The starting design was an 89-residue minibinder directed against a helix-turn-helix DNA binding domain protein from unclassified Caudoviricetes. The target sequence used may represent a single domain of that protein.

Target: MQVSRREEALAKELYEHDMGIHQAEDMPWEQQIDRVTTMYRRLASTIVNSRWFKKELDSSFYRGKNSR

Starting design: MSAEERRRALERQAEEFYRVLEEIYRSGVRRLARNLRRALEATDDPEERRRARRKYKRKERRKQRWKEGLAEFFERLARAALEEIEEEE

In silico complex, binder last:
């Protein structure tokens, strides 16, 4: 499954948070089979591409950049 | 896009989100159950078997909390989006 850079990053974050520190180190995202990564990529895609989340994400992104 | 179209799109996105989230949870729990079965088959020692069951229960509870936390987060954002749509009408 092909996804944007933002979607891929979120999918990895969701996977690592789900698995926890120990298991994510033993089973890195980059070594997972397509069945597993596709599930998290689909989840990330629904979040990133939702209209409501895109608005929230953009607001947080701008605030982080501008407040430094 | 009309408010009705935006509301339906939000509903479709929410349905897909929850469907995938549940799939991830159930897939993970099935994996934990297989790991427990293998551990129990590897030993007859009652203490080792109790330890294996406690480990499984701890990991299952952690995964359930992960699912519930993400679902709660998504619901709050979805509610905010719905209120924004209604406000614009």
């Amino acid at each position: 499954m092909q996804v944007s850079r933002r979607e891929e990053a979120l999918a990895k974050e969701l996977y690592e948070h789900d698995m926890g520190i120990h298991q994510a180190e033993d089973m890195p995202w980059e070594q997972q089979i397509d069945r597993v990564t596709t599930m998290y990529r689909r989840l990330a895609s629904t979040i990133v591409n939702s209209r409501w989340f895109k608005k929230e994400l953009d607001s947080s992104f701008y605030r982080g950049k501008n407040s430094r | 896009m009309s408010a009705e179209e935006r509301r339906r799109a939000l509903e479709r996105q929410a349905e897909e989100f929850y469907r995938v989230l549940e799939e991830i949870y159930r897939s993970g729990v099935r994996r934990l159950a297989r790991n427990l079965r293998r551990a129990l088959e590897a030993t007859d020692d009652p203490e080792e078997r109790r330890r294996a069951r406690r480990k499984y229960k701890r990991k299952e509870r952690r995964k359930q909390r992960w699912k519930e936390g993400l679902a709660e987060f998504f619901e709050r954002l979805a509610r905010a989006a719905l209120e924004e749509i209604e406000e614009e009408e």

Every structure and binding outcome described here was predicted by computation, and none was measured.

The binder lay against a largely helical surface of the target through two helices of its own. On its first helix, Phe17, Val20, Leu21 and Ile24 covered a mostly hydrophobic patch including target Met39, Tyr40, Leu43 and Ile47, while binder Glu16 formed a salt bridge with target Arg42. On its second helix, Trp66 rested against target Leu14, His17, Asp18 and Tyr40, and binder Lys63 paired with target Asp18. Further along, binder Phe73, Phe74, Leu77 and Ala81 gathered around target Trp52 and Phe53.

Each design was built from, and compared with, the best binder sequence up to that point, termed the parent sequence. All changes were to the binder.

## Design 1: p.Glu23Lys

The change p.Glu23Lys was a predicted loss for binding. Glu23, on the binder's first helix, had lain against target Met39, whereas the lysine variant could not be placed reliably on the target. Reversing the charge near target Arg42 may have introduced repulsion. The starting design remained the parent sequence.

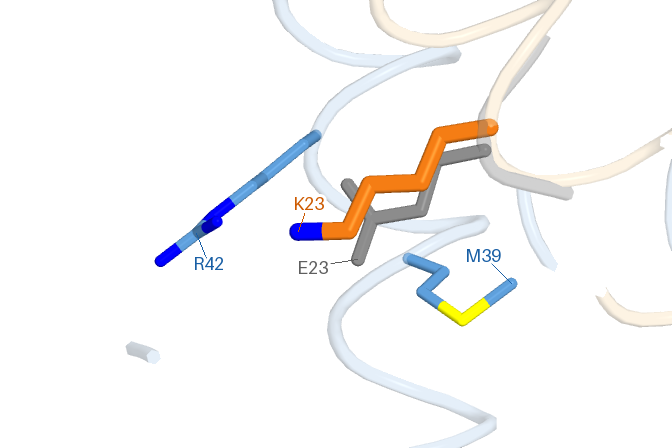
The p.Glu23Lys site, with the old side chain in gray, the new one in orange, and target Met39 and Arg42 in blue. Only one of the repeated predictions is pictured each time, with dashes for its possible hydrogen bonds; the discussion ignores those that don't recur across predictions.

## Design 2: p.Val20Thr

After p.Val20Thr, predicted affinity for the target improved. In the binder's first helix, Val20 had touched target Arg42 and Leu43, and threonine instead touched target Met39 and Leu43. Binder Arg31 gained contact with target Met19, and binder Phe74 with target Thr46, while binder Glu16 and Glu84 ceased to pack against target Thr46 and Lys55, respectively.

Threonine keeps the branched shape of valine but adds a hydroxyl, which may suit the border between hydrophobic and charged surface. This design became the parent sequence.

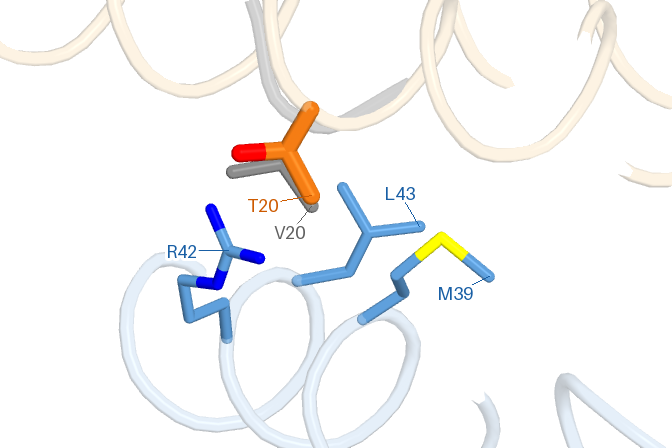
The p.Val20Thr site with target Met39, Arg42 and Leu43.

## Design 3: p.Glu23Gln/p.Trp66Gln

With p.Glu23Gln/p.Trp66Gln, the binder was predicted to bind far less readily. Binder Glu23 had contacted target Met39, and binder Trp66 had covered target Leu14, His17, Asp18 and Tyr40 while hydrogen bonding to the histidine. No dependable arrangement emerged for the variant. Replacing a broad aromatic ring with a flexible polar side chain plausibly removed important packing, although the two changes were not separated. Neither was kept.

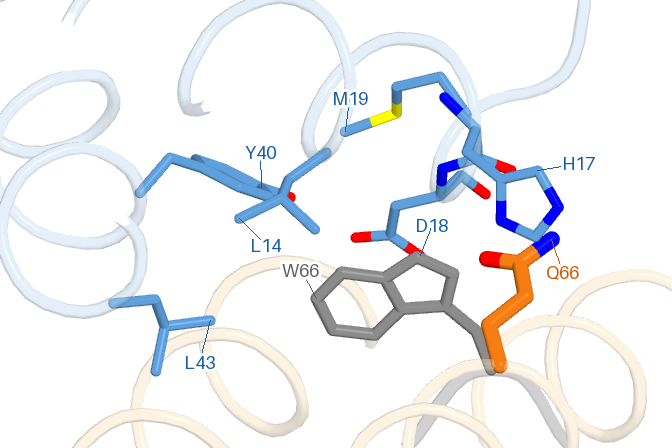
The p.Trp66Gln change laid onto the parent's pose, with target Leu14, His17, Asp18, Met19, Tyr40 and Leu43.

## Design 4: p.Trp66Phe/p.Phe74Tyr

With p.Trp66Phe/p.Phe74Tyr in place, the binder appeared in the model to outbind the parent sequence. Both positions lay on its second helix. Phenylalanine at 66 retained packing with target Leu14, His17 and Asp18 but gave up the hydrogen bond and the contact with target Tyr40. Tyrosine at 74 touched target Thr46, as phenylalanine had. Both sites stayed aromatic, and the contacts did not explain the gain. The two changes were carried forward together.

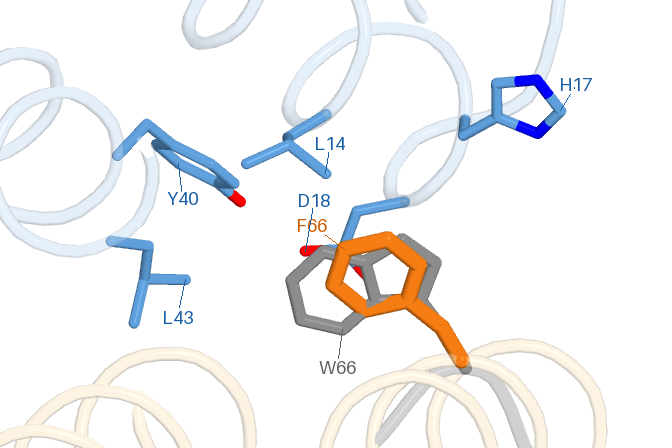
The p.Trp66Phe site with target Leu14, His17, Asp18, Tyr40 and Leu43.

## Design 5: p.Phe73Leu

Carrying p.Phe73Leu, the binder was expected to attach less firmly. Phe73, on its second helix, had reached target Ile47, whereas leucine made no lasting contact, presumably because the smaller side chain fell short. A new contact between binder Arg62 and target Gly20 evidently did not compensate, and the change was dropped.

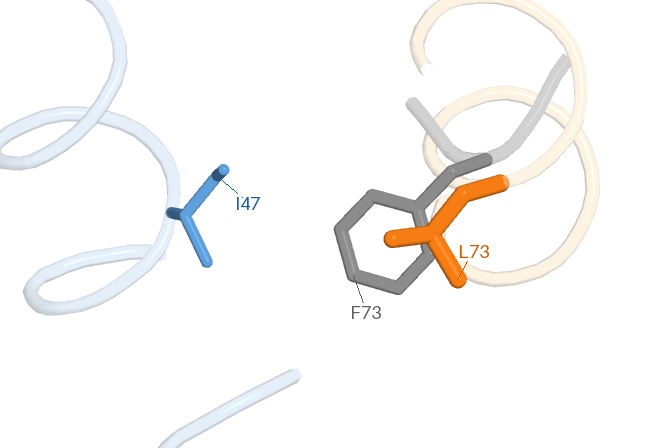
The p.Phe73Leu site with target Ile47.

## Design 6: p.Leu77Val

In the computation, p.Leu77Val amounted to a loss for binding. Binder Leu77 had rested on target Ile47 and Trp52, while valine met target Trp52, Phe53 and Glu56. Its neighbors on the second helix also rearranged: binder Phe73 moved from target Ile47 to Phe53, and target Trp52 exchanged contact with binder Ala80 for packing with Ala81 and a hydrogen bond to Glu84. Reduced coverage of target Ile47, or the lower helix propensity of valine, may have outweighed the new contacts. Leucine was retained.

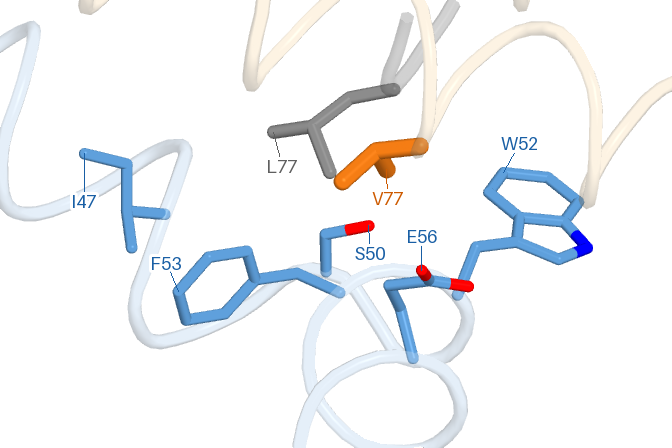
The p.Leu77Val site with target Ile47, Ser50, Trp52, Phe53 and Glu56.

## Design 7: p.Glu84Thr

After p.Glu84Thr, computed affinity was reduced. Glu84, near the end of the binder's second helix, had only grazed target Arg51, and threonine had no consistent partner. The glutamate may have offered electrostatic attraction to this basic region or better support for the helix, but so faint a contact left the cause uncertain. The parent sequence stood.

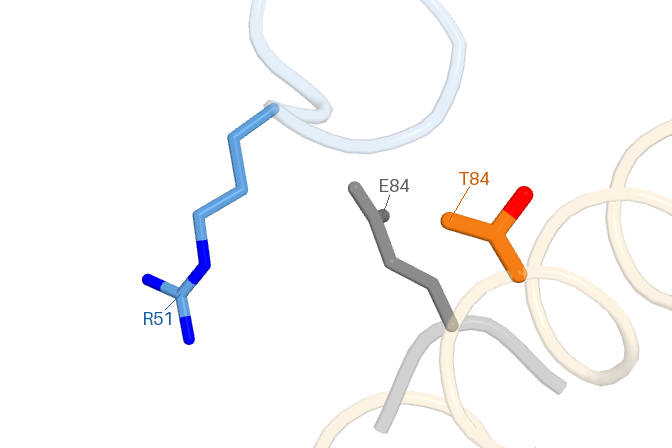
The p.Glu84Thr site with target Arg51.

## Design 8: p.Phe17Glu/p.Leu21Val

Given p.Phe17Glu/p.Leu21Val, the binder was modelled as binding far less readily. On its first helix, Phe17 had covered target Leu43, Thr46 and Ile47, and binder Leu21 had also leaned on target Leu43. The variant found no convincing placement. Burying a carboxylate against hydrophobic side chains is generally costly, and the shorter valine may have loosened the same patch, but their separate effects were unknown. Both changes were discarded.

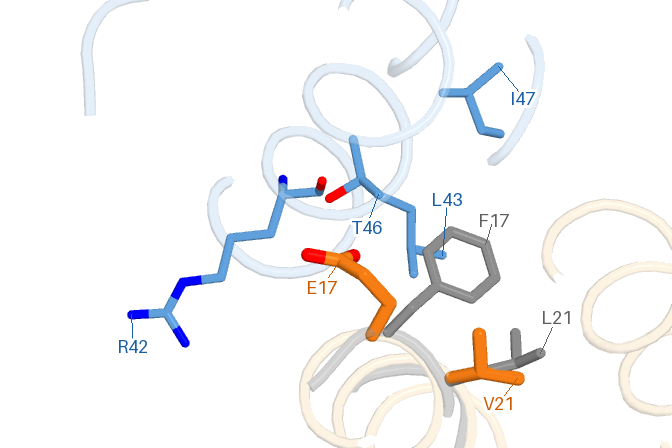
The p.Phe17Glu/p.Leu21Val changes laid onto the parent's pose, with target Arg42, Leu43, Thr46 and Ile47.

## Design 9: p.Gln13Asn

With p.Gln13Asn in place, the binder was predicted to outperform the parent sequence. Gln13, on its first helix, had rested against target Thr46. Asparagine kept that contact and added a hydrogen bond to the backbone of the same residue, suggesting that the shorter side chain positioned its amide better.

One turn away, binder Glu16 gained packing against target Arg42 and Thr46 and recovered its salt bridge with the arginine. Binder Arg6 no longer sat near the like charge of target Arg51, although binder Phe73 and Tyr74 lost contact with target Ile47 and Thr46, respectively. This design became the parent sequence.

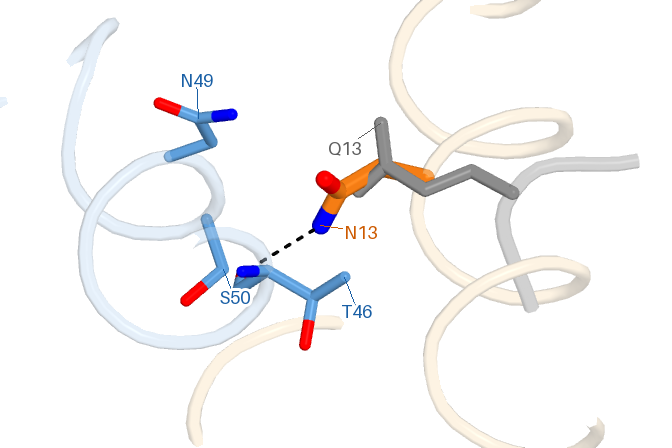
The p.Gln13Asn site with target Thr46, Asn49 and Ser50.

## Design 10: p.Ser27Glu

Carrying p.Ser27Glu, the binder was expected to attach about as firmly as before. Ser27, on its first helix, had just brushed target Met39. Glutamate packed against that residue and formed a salt bridge with target Arg35, but packing was lost between binder Glu16 and target Arg42 and between binder Tyr74 and target Ser50. These effects may have cancelled, and the change was not adopted.

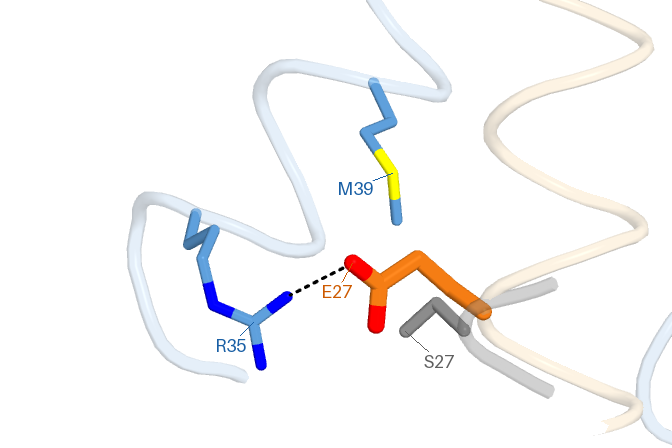
The p.Ser27Glu site with target Arg35 and Met39.

## Design 11: p.Ala81Met

The change p.Ala81Met was a large predicted loss for binding. Ala81, on the binder's second helix, had made marginal contact with target Ser50 and Phe53. Methionine pressed against target Ser50 and Trp52, and the binder shifted. Its Phe73, Tyr74 and Leu77 gained contacts, but its Asn13 lost both hydrogen bond and packing with target Thr46, and its Glu16 no longer packed against target Arg42. The added bulk probably favored the second helix at the expense of the first. Alanine was retained.

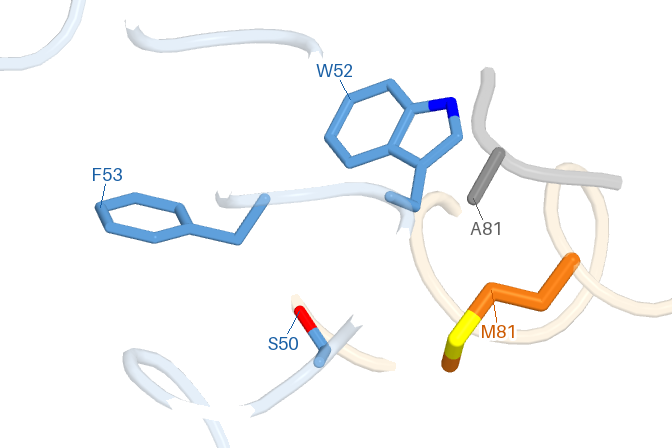
The p.Ala81Met site with target Ser50, Trp52 and Phe53.

## Design 12: p.Glu16Asp/p.Ile85Val

After p.Glu16Asp/p.Ile85Val, modelled affinity fell sharply. Aspartate at 16 kept neither the salt bridge with target Arg42 nor the packing with target Arg42 and Thr46, and valine at 85 lost a glancing contact with target Phe53. The binder moved, separating its Asn13 from target Thr46 and its Leu70 from target Leu43. It picked up contacts with target Gln23 and Met27 but brought its Arg6 near target Arg51. Aspartate may have been too short despite its preserved charge, though its effect was not isolated. Neither change was kept.

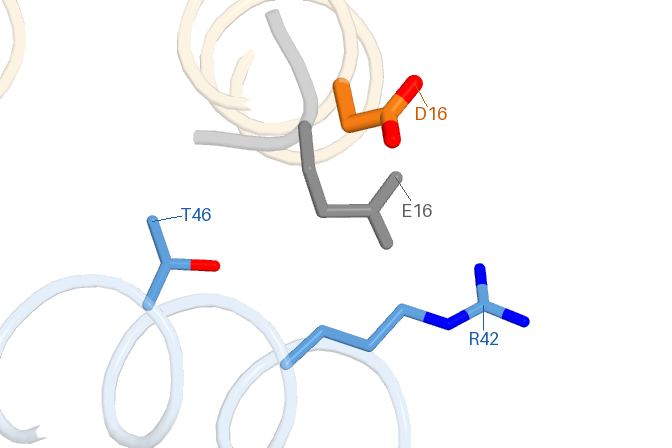
The p.Glu16Asp site with target Arg42 and Thr46.

## Design 13: p.Lys59His/p.Tyr74Asn

With p.Lys59His/p.Tyr74Asn, the binder was computed to bind far less readily. On its second helix, Lys59 had lightly touched target Gln23, and binder Tyr74 had lain against target Ser50. The variant's position on the target was unresolved. Losing the aromatic ring for a small residue that forms helices poorly was a plausible cause, but the histidine may also have contributed. The parent sequence stood.

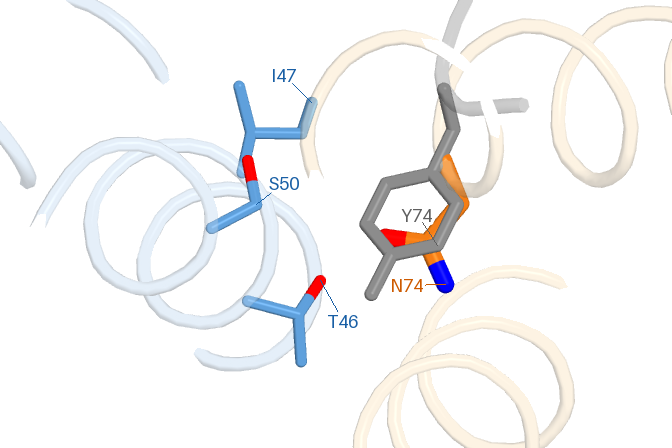
The p.Tyr74Asn change laid onto the parent's pose, with target Thr46, Ile47 and Ser50.

## Design 14: p.Gly69Ser

With p.Gly69Ser in place, the binder appeared to match the parent sequence in predicted binding. Neither residue at this second-helix position engaged the target consistently, so the small added side chain seemed simply to be tolerated. It was not carried forward.

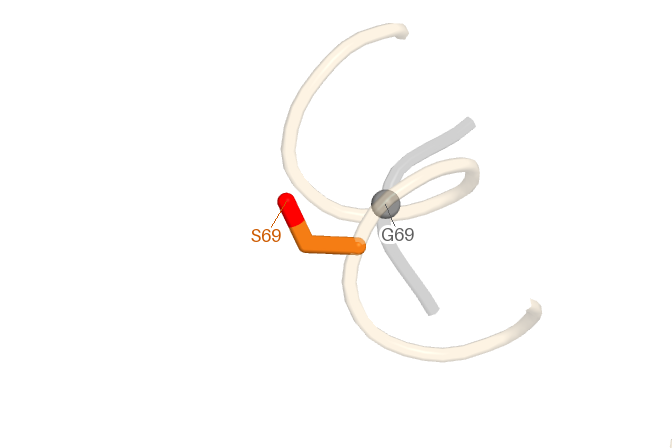
The p.Gly69Ser site, with no target residue close enough to be drawn.

## Design 15: p.Arg37Glu

Carrying p.Arg37Glu, the binder was expected to attach far less firmly. Position 37, on its first helix, had no stable target contact before or after, yet the distant salt bridge between binder Glu16 and target Arg42 disappeared. Local contacts did not explain the result, and the charge reversal may have acted through the binder's fold or overall electrostatics. Arginine was retained.

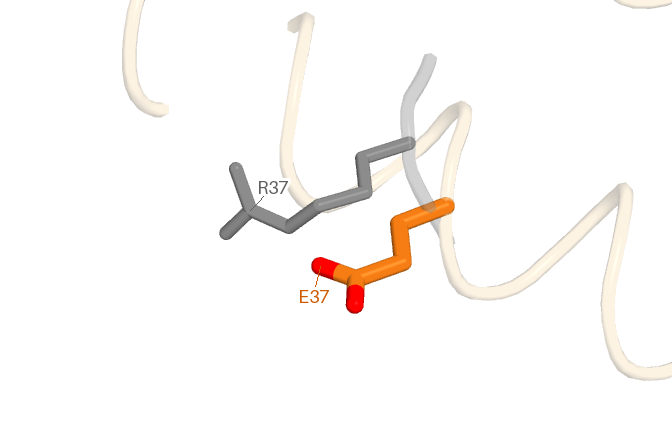
The p.Arg37Glu site, with no target residue near enough to be shown.

## Design 16: p.Asn13His

By prediction, p.Asn13His was a large loss for binding. Histidine preserved the packing and backbone hydrogen bond with target Thr46 and also reached target Ser50. However, binder Glu16 lost its packing and salt bridge with target Arg42. The hydrogen bond alone therefore seemed insufficient, and histidine, larger than asparagine as glutamine was, may have disturbed the neighboring ion pair. The change was dropped.

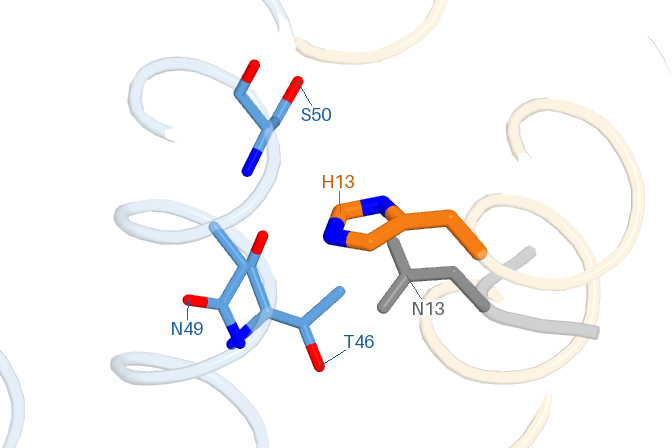
The p.Asn13His site with target Thr46, Asn49 and Ser50.

## Design 17: p.Glu16Phe

After p.Glu16Phe, predicted affinity was greatly reduced. Binder Glu16 had lain against target Arg42 and Thr46 and paired with the arginine's charge, whereas the variant yielded no reliable complex. Phenylalanine cannot form that salt bridge. Together with the aspartate variant, this suggested that the position needed both negative charge and reach. Glutamate was retained.

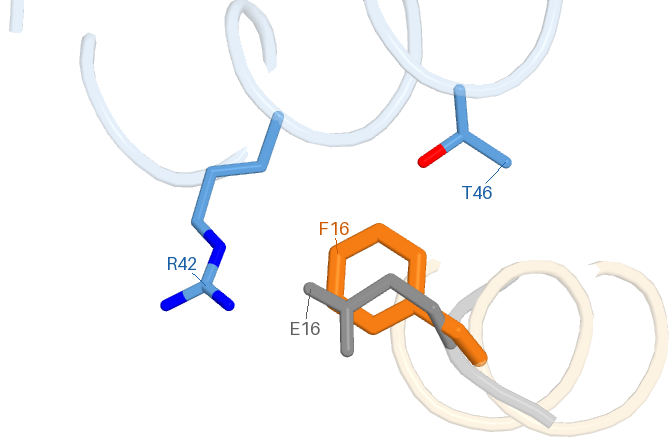
The p.Glu16Phe site with target Arg42 and Thr46.

## Design 18: p.Phe66Trp

With p.Phe66Trp, the binder was predicted to bind about as before. Tryptophan covered target Leu14, His17 and Asp18, as phenylalanine had, and restored the hydrogen bond to the histidine without evident benefit. Aromatic packing thus seemed to matter more than that bond. The result also hinted that p.Phe74Tyr had supplied the gain in design 4, although position 13 had changed in the meantime. Phenylalanine was retained.

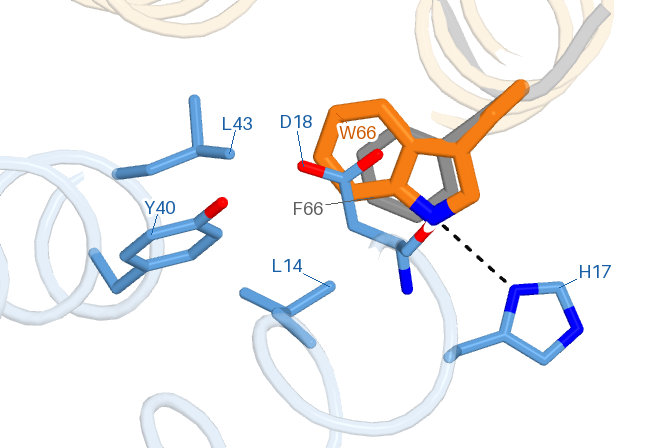
The p.Phe66Trp site with target Leu14, His17, Asp18, Tyr40 and Leu43.

## The best design and what the predictions favored

Design 9 was the best overall, carrying p.Gln13Asn/p.Val20Thr/p.Trp66Phe/p.Phe74Tyr. Its predicted binding was far better than that of the starting design, and its interface was modelled with confidence.

Final sequence: MSAEERRRALERNAEEFYRTLEEIYRSGVRRLARNLRRALEATDDPEERRRARRKYKRKERRKQRFKEGLAEFYERLARAALEEIEEEE

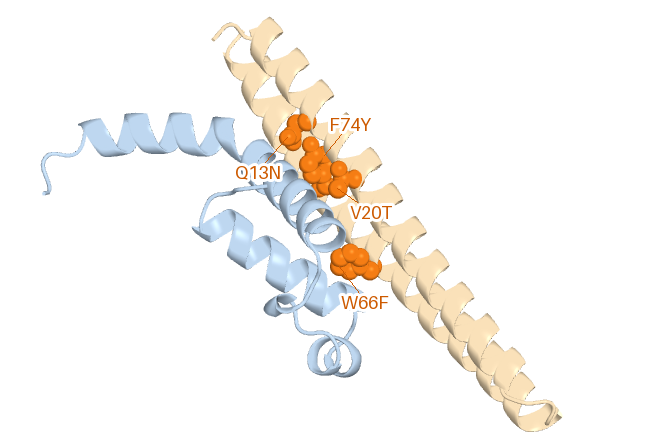
The whole final complex, with the target in pale blue, the binder in pale orange, and side chains that differ from the starting design as orange spheres.

The predictions favored a hydrophobic center, with binder Phe17, Leu21 and Ile24 around target Leu43 and the small, partly polar binder Thr20 alongside. At the edge of this patch, side-chain length appeared to matter: the preferred pair was a compact asparagine at binder position 13, bonded to the backbone of target Thr46, and a glutamate at 16, long enough to reach target Arg42. On the second helix, they favored either phenylalanine or tryptophan at 66, against target Leu14, His17 and Asp18, and tyrosine at 74, beside target Ser50. Binder Phe73 and Leu77 fared better than smaller replacements, and Ala81 much better than methionine.

The predictions argued against charge reversal at binder positions 23 and 37, histidine at 13, phenylalanine at 16 and threonine at 84. With less certainty, since the changes came in pairs, they also argued against shortening binder Glu16 or placing polar, nonaromatic residues at 17, 66 and 74. An extra salt bridge or hydrogen bond did not by itself improve predicted binding, and added bulk was best avoided where it loosened the first helix's hold on target Arg42 and Thr46.